# Editing a nanobody against a GIY-YIG nuclease family protein

The target is a GIY-YIG nuclease family protein from Eubacteriales.

Target sequence: MAKKETNAPMTGQDSTGNEKKSRAGTCPSGFYIYIGPNIKKHIQTGTIYRGTRAHALKQAAEAIKAYPLVKTLIVSGDALPEARLKVKAPGNALYANYMKLKLMGKEGK

Starting nanobody, numbered sequentially along the chain: QLQLVESGGGLVQAGGSMRLSCAASRNIRGYLTGWHRQAPGKQRELVAKILDDYTYYADSVKGRFTISRDNTKNTVYLQMNSLKVEDTAVYYCAAESVFGDYEYWGQGTQVTVSS

All structures and binding effects described here are computed, and none has been measured.

## 1. Ser97Glu

Ser97, in the binder's CDR3 loop, only grazes target Lys102. With glutamate in its place, the mutant is predicted to bind far more tightly than the starting nanobody.

Binder Glu97 and Gly100 now form backbone hydrogen bonds with target Lys102, and binder Asp101 hydrogen-bonds to target Asn38. No new salt bridge appears, so the glutamate may act by settling the loop against the lysine. This mutant becomes the parent sequence, the design on which further edits are made.

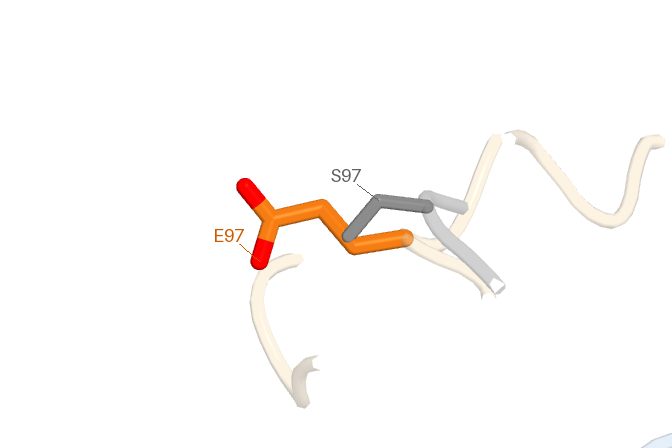
Ser97Glu, with the old side chain gray and the new one orange; target residues are blue in close-ups, but none is near enough to draw here. The close-ups each come from a single predicted structure, whose polar contacts are dashed; a bond that most other predictions lack is treated as absent in the text.

## 2. Phe99Asp

Aspartate replaces CDR3's Phe99, whose ring rests against the target's helical residues Lys88, Tyr98 and Met99. The modelled interface deteriorates sharply.

No reliable bound arrangement emerges. A short, charged side chain is probably a poor substitute for a ring covering a largely nonpolar surface. The parent sequence keeps Phe99.

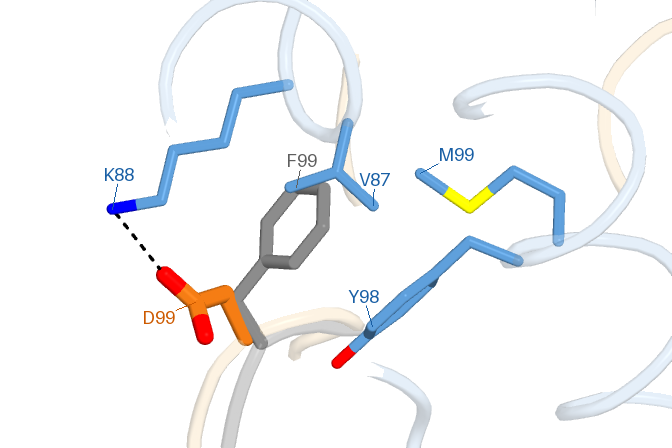
Phe99Asp with target Val87, Lys88, Tyr98 and Met99.

## 3. Leu32Asp and Glu96Tyr

In CDR1, Leu32 lies against target Lys102 and Leu103, while CDR3's Glu96 forms salt bridges with target Lys102 and Lys106. Changing them to aspartate and tyrosine, respectively, gives a mutant predicted to bind much more weakly.

Its placement on the target is uncertain. Burying a charge beside target Leu103 could be costly, as could fitting a ring at binder position 96, but the effects cannot be separated. Neither edit is kept.

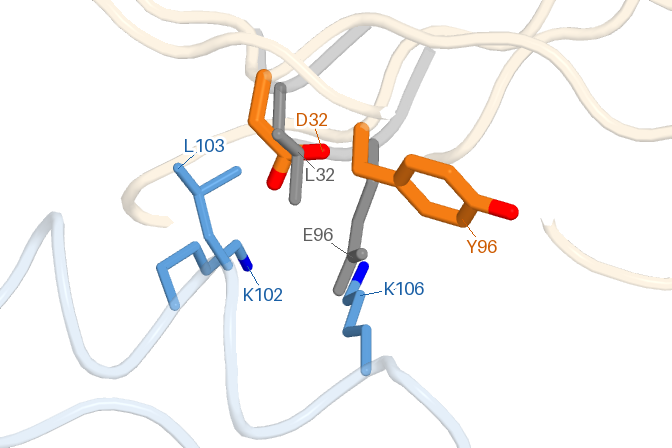
Leu32Asp and Glu96Tyr with target Lys102, Leu103 and Lys106.

## 4. Tyr56Leu and Glu96Arg

CDR2's Tyr56, which contacts target Leu103 and Glu107, becomes leucine. Binder Glu96, paired with target Lys102 and Lys106, reverses its charge to become arginine. The modelled interface improves, and both edits enter the parent sequence.

Binder Leu56 meets target Leu103 and Met104, a plausible hydrophobic match. Binder Arg96 gives up the salt bridges and lies against target Lys102 and Glu107. Like charges now sit close together: the arginine near that lysine, and binder Glu103 near target Glu107. These mixed contacts do not clearly explain the gain, and neither edit can be credited alone.

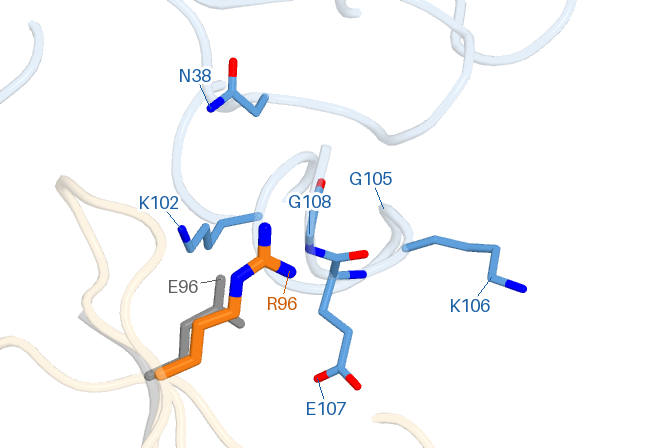
Glu96Arg with target Asn38, Lys102, Lys106 and Glu107.

## 5. Gly100Asp

Gly100 in CDR3 hydrogen-bonds through its backbone to target Lys102. When it becomes aspartate, predicted binding is far weaker, so the glycine stays.

The aspartate finds no lasting partner. Backbone bonds from binder Glu97 to target Lys102 and from binder Val98 to target Tyr98 disappear. New salt bridges, joining binder Arg96 to target Glu107 and binder Asp101 to target Lys102, do not compensate. Glycine may permit a loop shape that other residues resist.

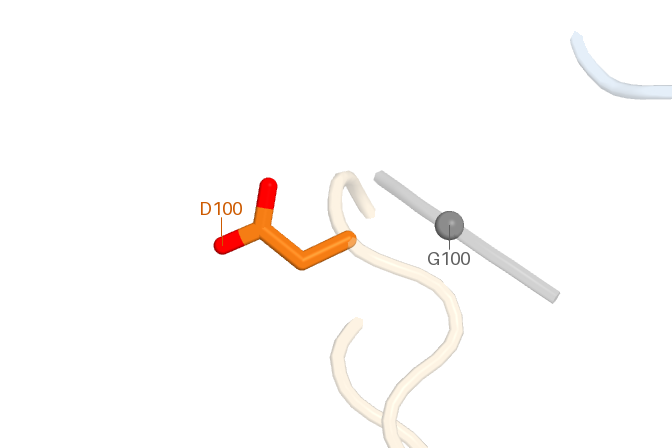
Gly100Asp, with no target residue near enough to be shown.

## 6. Arg96Gln and Phe99Ile

This mutant puts glutamine at binder Arg96, beside target Lys102 and Glu107, and isoleucine at binder Phe99, which covers target Lys88, Tyr98 and Met99. The modelled interface deteriorates greatly, and both edits are dropped.

Gln96 of the binder retains target Lys102 but loses Glu107, and binder Ile99 no longer reaches target Met99. The smaller, branched isoleucine may leave the patch underfilled, although the glutamine could contribute too.

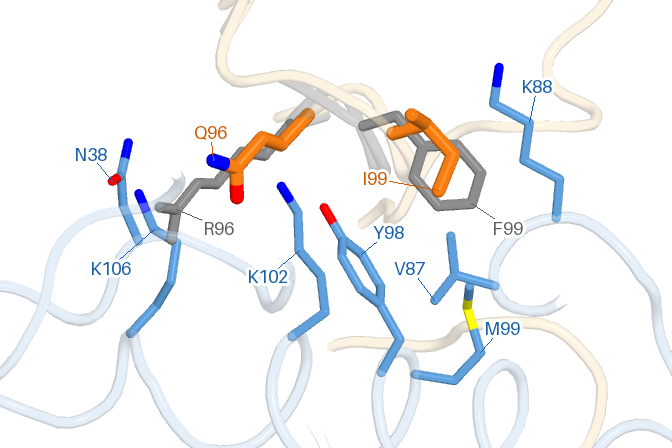
Arg96Gln and Phe99Ile with target Lys88, Tyr98, Met99 and Lys102.

## 7. Leu51Trp and Leu56Phe

Two CDR2 leucines become aromatic: Leu51, which touches target Met99 and Lys102, and Leu56, which touches target Leu103 and Met104. The mutant is predicted to bind far more weakly than the parent sequence, which remains unchanged.

The complex cannot be modelled with confidence. Crowding against the target helix, perhaps by the bulky tryptophan, is one possible cause.

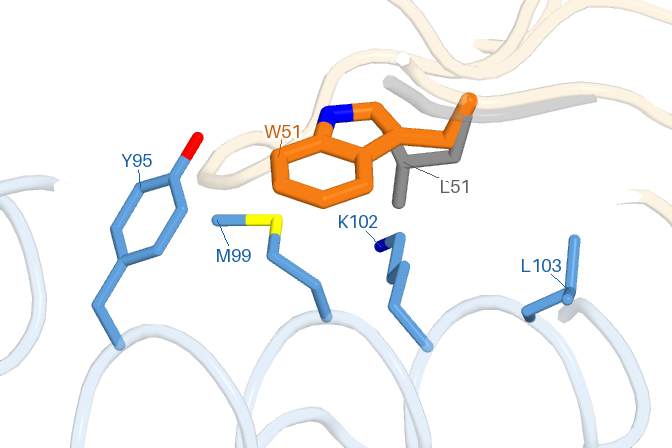
Leu51Trp, laid onto the pose of the parent sequence, with target Tyr95, Met99, Lys102 and Leu103.

## 8. Arg96Gln and Phe99Asp

Glutamine again replaces binder Arg96 next to target Lys102 and Glu107, while aspartate replaces the binder's Phe99 ring on target Lys88, Tyr98 and Met99. Predicted binding falls steeply, and neither edit is retained.

As in mutant 2, there is no dependable pose. Phe99Asp was very damaging by itself there, so it is probably enough to explain this result.

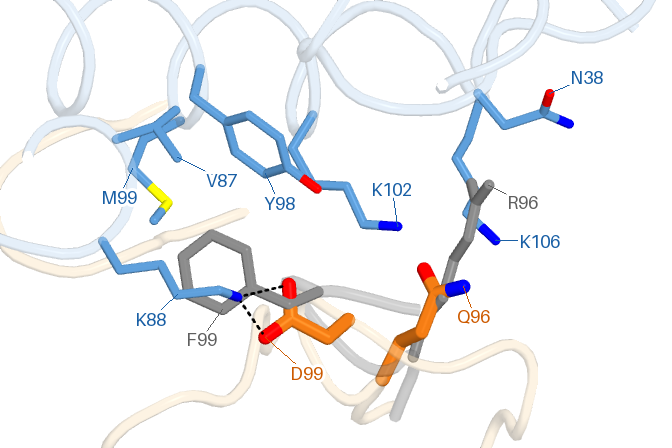
Arg96Gln and Phe99Asp with target Lys88, Tyr98, Met99 and Lys102.

## 9. Arg96Ser

Here the only edit shortens binder Arg96, which leans on target Lys102 and Glu107, to serine. The mutant is predicted to bind about as tightly as the parent sequence, which keeps its arginine.

Serine makes only faint contact with those residues. Either the arginine contributes little, or losing its packing is balanced by relieving its repulsion with the lysine.

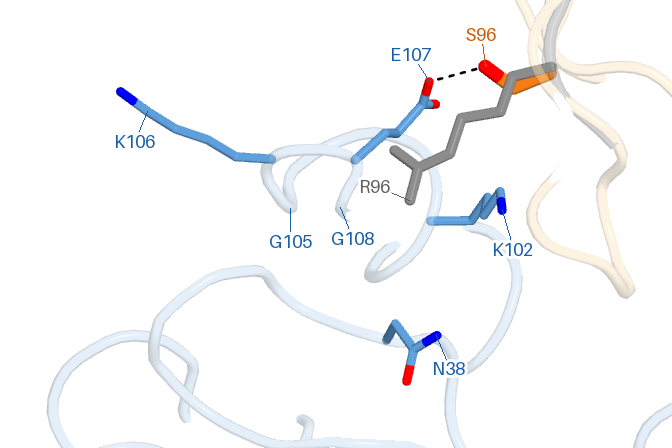
Arg96Ser with target Asn38, Lys102, Lys106 and Glu107.

## 10. Leu51Phe

Phenylalanine takes the place of CDR2's Leu51, against target Met99 and Lys102. The modelled interface is neither better nor worse overall, and Leu51 stays.

The ring keeps contact with target Met99 but not Lys102. Binder Lys49 gains a hydrogen bond to the backbone of target Gly105, while binder Val98 loses its packing against target Tyr98. These shifts may cancel, and the position appears to have room for a modest ring.

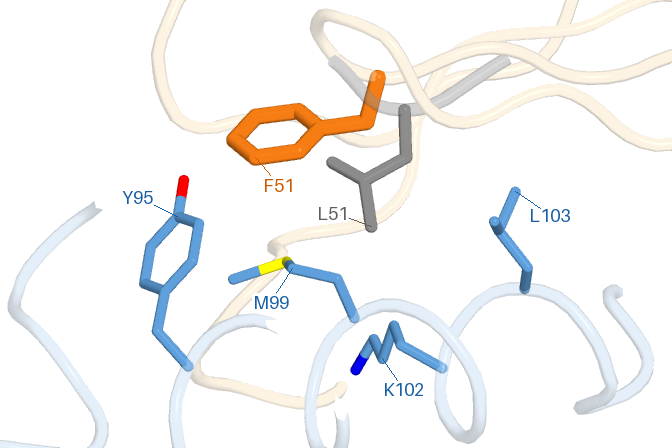
Leu51Phe with target Tyr95, Met99, Lys102 and Leu103.

## 11. Arg96Ser and Val98Ile

Serine at binder Arg96, near target Lys102 and Glu107, is combined with isoleucine at binder Val98. The valine nestles against target Tyr98 and Met99 and makes backbone hydrogen bonds to target Tyr98 and Lys102. Predicted binding is essentially unchanged, and the parent sequence stands.

Binder Ser96 hydrogen-bonds to target Glu107. The isoleucine preserves the backbone bond to target Tyr98 and the packing with target Met99, though not the valine's other contacts. Its similar branched shape probably explains why it is tolerated.

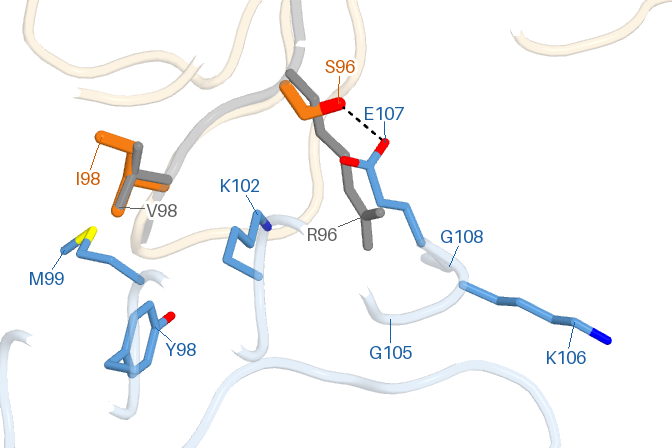
Arg96Ser and Val98Ile with target Tyr98, Met99, Lys102 and Glu107.

## 12. Asp52Leu and Tyr54Met

In CDR2, Asp52 hydrogen-bonds to target Tyr95, and Tyr54 lies across target Met99 and Lys100. With leucine and methionine in their respective places, the mutant is predicted to bind more tightly and becomes the parent sequence.

Binder Leu52 trades the hydrogen bond for contact with target Met99. Binder Met54 keeps the tyrosine's partners and also reaches target Leu103. Fuller nonpolar coverage of this helix is a likely reason, though each edit's share is unknown.

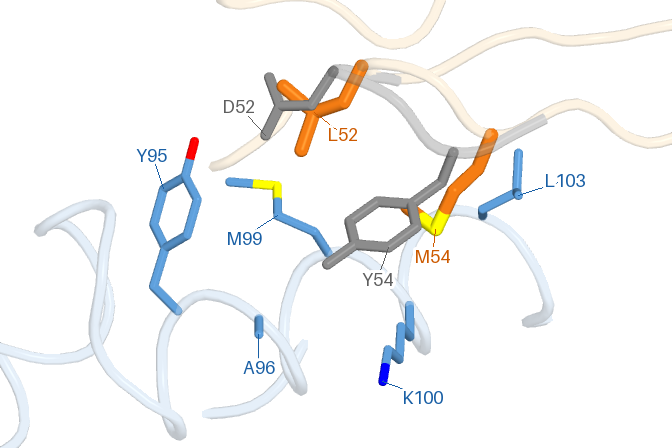
Asp52Leu and Tyr54Met with target Tyr95, Ala96, Met99, Lys100 and Leu103.

## 13. Phe99Ile and Gly100Tyr

Neighbouring CDR3 residues change together. Phe99, on target Lys88, Tyr98 and Met99, becomes isoleucine, and Gly100, backbone-bonded to target Lys102, becomes tyrosine. The modelled interface deteriorates severely, so the pair is set aside.

The isoleucine merely brushes target Tyr98, and the tyrosine makes no stable contact. As in mutant 5, binder Glu97 loses its backbone bond to target Lys102 while binder Asp101 gains a salt bridge there, suggesting a similar rearrangement of the loop.

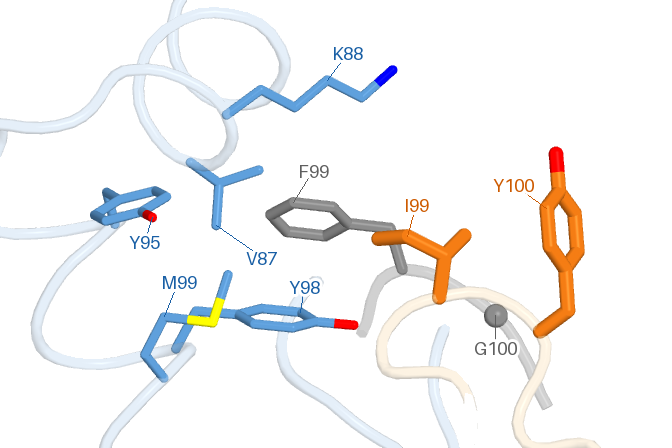
Phe99Ile and Gly100Tyr with target Val87, Lys88, Tyr95, Tyr98 and Met99.

## 14. Leu52Phe and Phe99Leu

Binder Leu52, touching target Met99, swaps residue types with binder Phe99, touching target Lys88, Tyr98 and Met99. Much weaker binding is predicted, and the swap is not carried forward.

Binder Phe52 still contacts target Met99, but binder Leu99 does not. This echoes the isoleucine mutants and suggests that an aliphatic side chain cannot span the patch, although harm from Leu52Phe is not excluded.

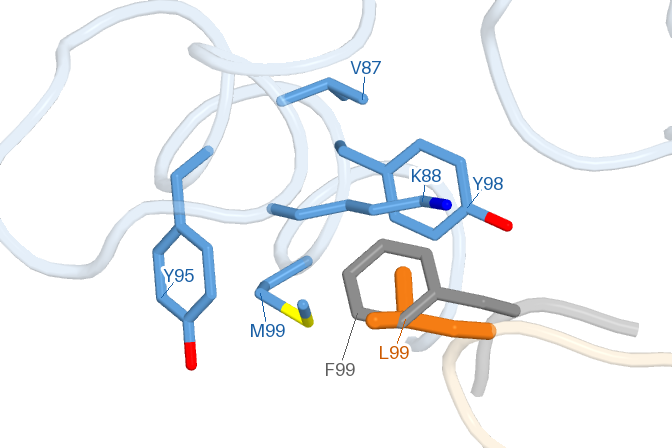
Phe99Leu with target Val87, Lys88, Tyr95, Tyr98 and Met99.

## 15. Gly100Pro

Proline replaces binder Gly100, whose backbone bonds to target Lys102. This mutant is predicted to bind far more weakly and is discarded.

The proline has no persistent target contact, and binder Glu97 and Val98 lose their backbone bonds to the target. The salt bridge between binder Asp101 and target Lys102 appears again. Aspartate, tyrosine and proline differ widely yet accompany similar changes, which points to the loss of glycine as the likely cause.

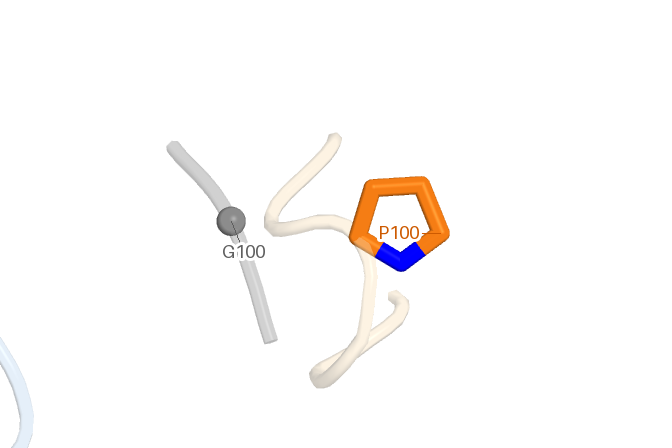
Gly100Pro, with no target residue close enough to appear.

## 16. Glu97Trp and Val98Asp

Binder Glu97 becomes tryptophan and binder Val98 becomes aspartate. Both original residues make backbone bonds to target Lys102, and the valine also engages target Tyr98 and Met99. The modelled interface deteriorates drastically, leaving the parent sequence in place.

No trustworthy pose is available to inspect. The mutant removes the glutamate that helped in mutant 1 and puts a charge at a nonpolar contact, and either could be responsible.

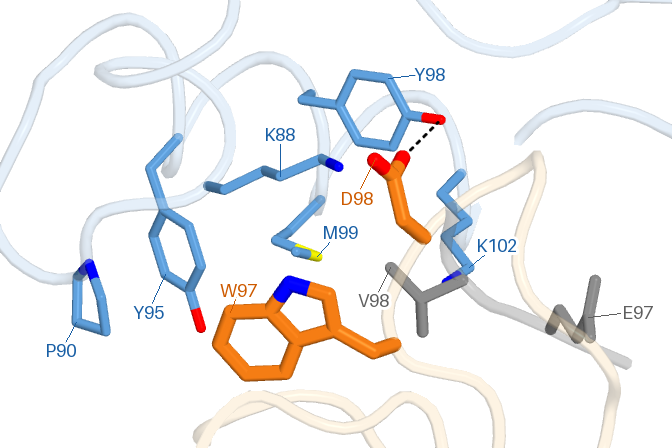
Glu97Trp and Val98Asp with target Lys88, Pro90, Tyr95, Tyr98, Met99 and Lys102.

## 17. Leu52Val and Leu56Asp

In CDR2, valine replaces Leu52, against target Met99, and aspartate replaces Leu56, against target Leu103. Predicted binding stays about level, and the edits are not adopted.

The valine only skims target Tyr95 and Met99, and the aspartate has no consistent partner. Losing this packing costs little, which suggests that both positions are peripheral.

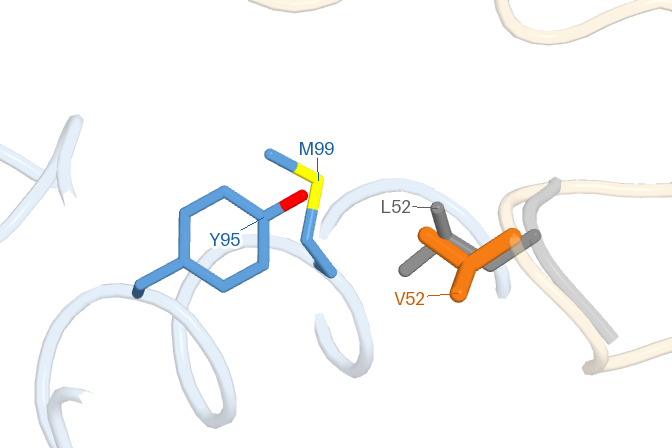
Leu52Val with target Tyr95 and Met99.

## What the predictions favor

The best design of the series is mutant 12, which carries Asp52Leu, Tyr54Met, Tyr56Leu, Glu96Arg and Ser97Glu. Its interface is modelled with confidence, and it is predicted to bind far more tightly than the starting nanobody.

Final sequence: QLQLVESGGGLVQAGGSMRLSCAASRNIRGYLTGWHRQAPGKQRELVAKILLDMTLYADSVKGRFTISRDNTKNTVYLQMNSLKVEDTAVYYCAAREVFGDYEYWGQGTQVTVSS

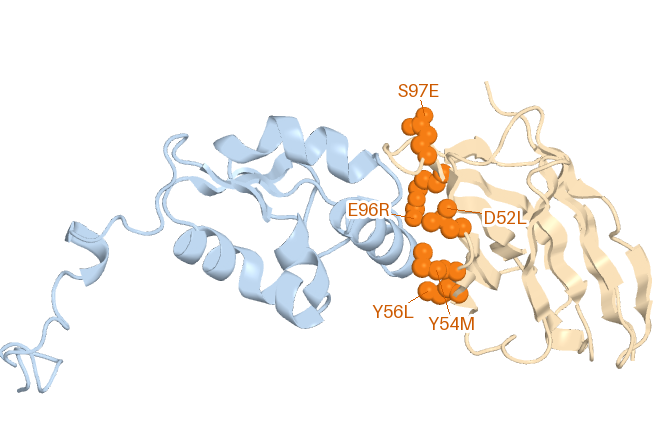
The whole final complex, with the target pale blue, the binder pale orange and side chains that differ from the start as orange spheres.

Above all, the predictions favor a CDR3 that presents its backbone to target Tyr98 and Lys102. In the binder, that means glutamate at 97, a branched hydrophobic residue such as valine or isoleucine at 98, and glycine at 100. Phenylalanine at binder position 99 completes this core by spanning target Lys88, Tyr98 and Met99.

They also favor nonpolar cover for target Met99 and Leu103, supplied by binder Leu32, leucine or phenylalanine at 51, and Met54 together with leucine or valine at 52. Binder positions 56 and 96 are more forgiving, tolerating aspartate and serine, respectively.

The predictions argue against replacing binder Gly100 or putting a charged or aliphatic residue at binder position 99. Aspartate at binder position 32 or 98 and tryptophan at 51 or 97 also look risky, though each appears only alongside another edit. Against this target, preserving the CDR3 backbone bonds and aromatic packing appears to matter more than adding salt bridges.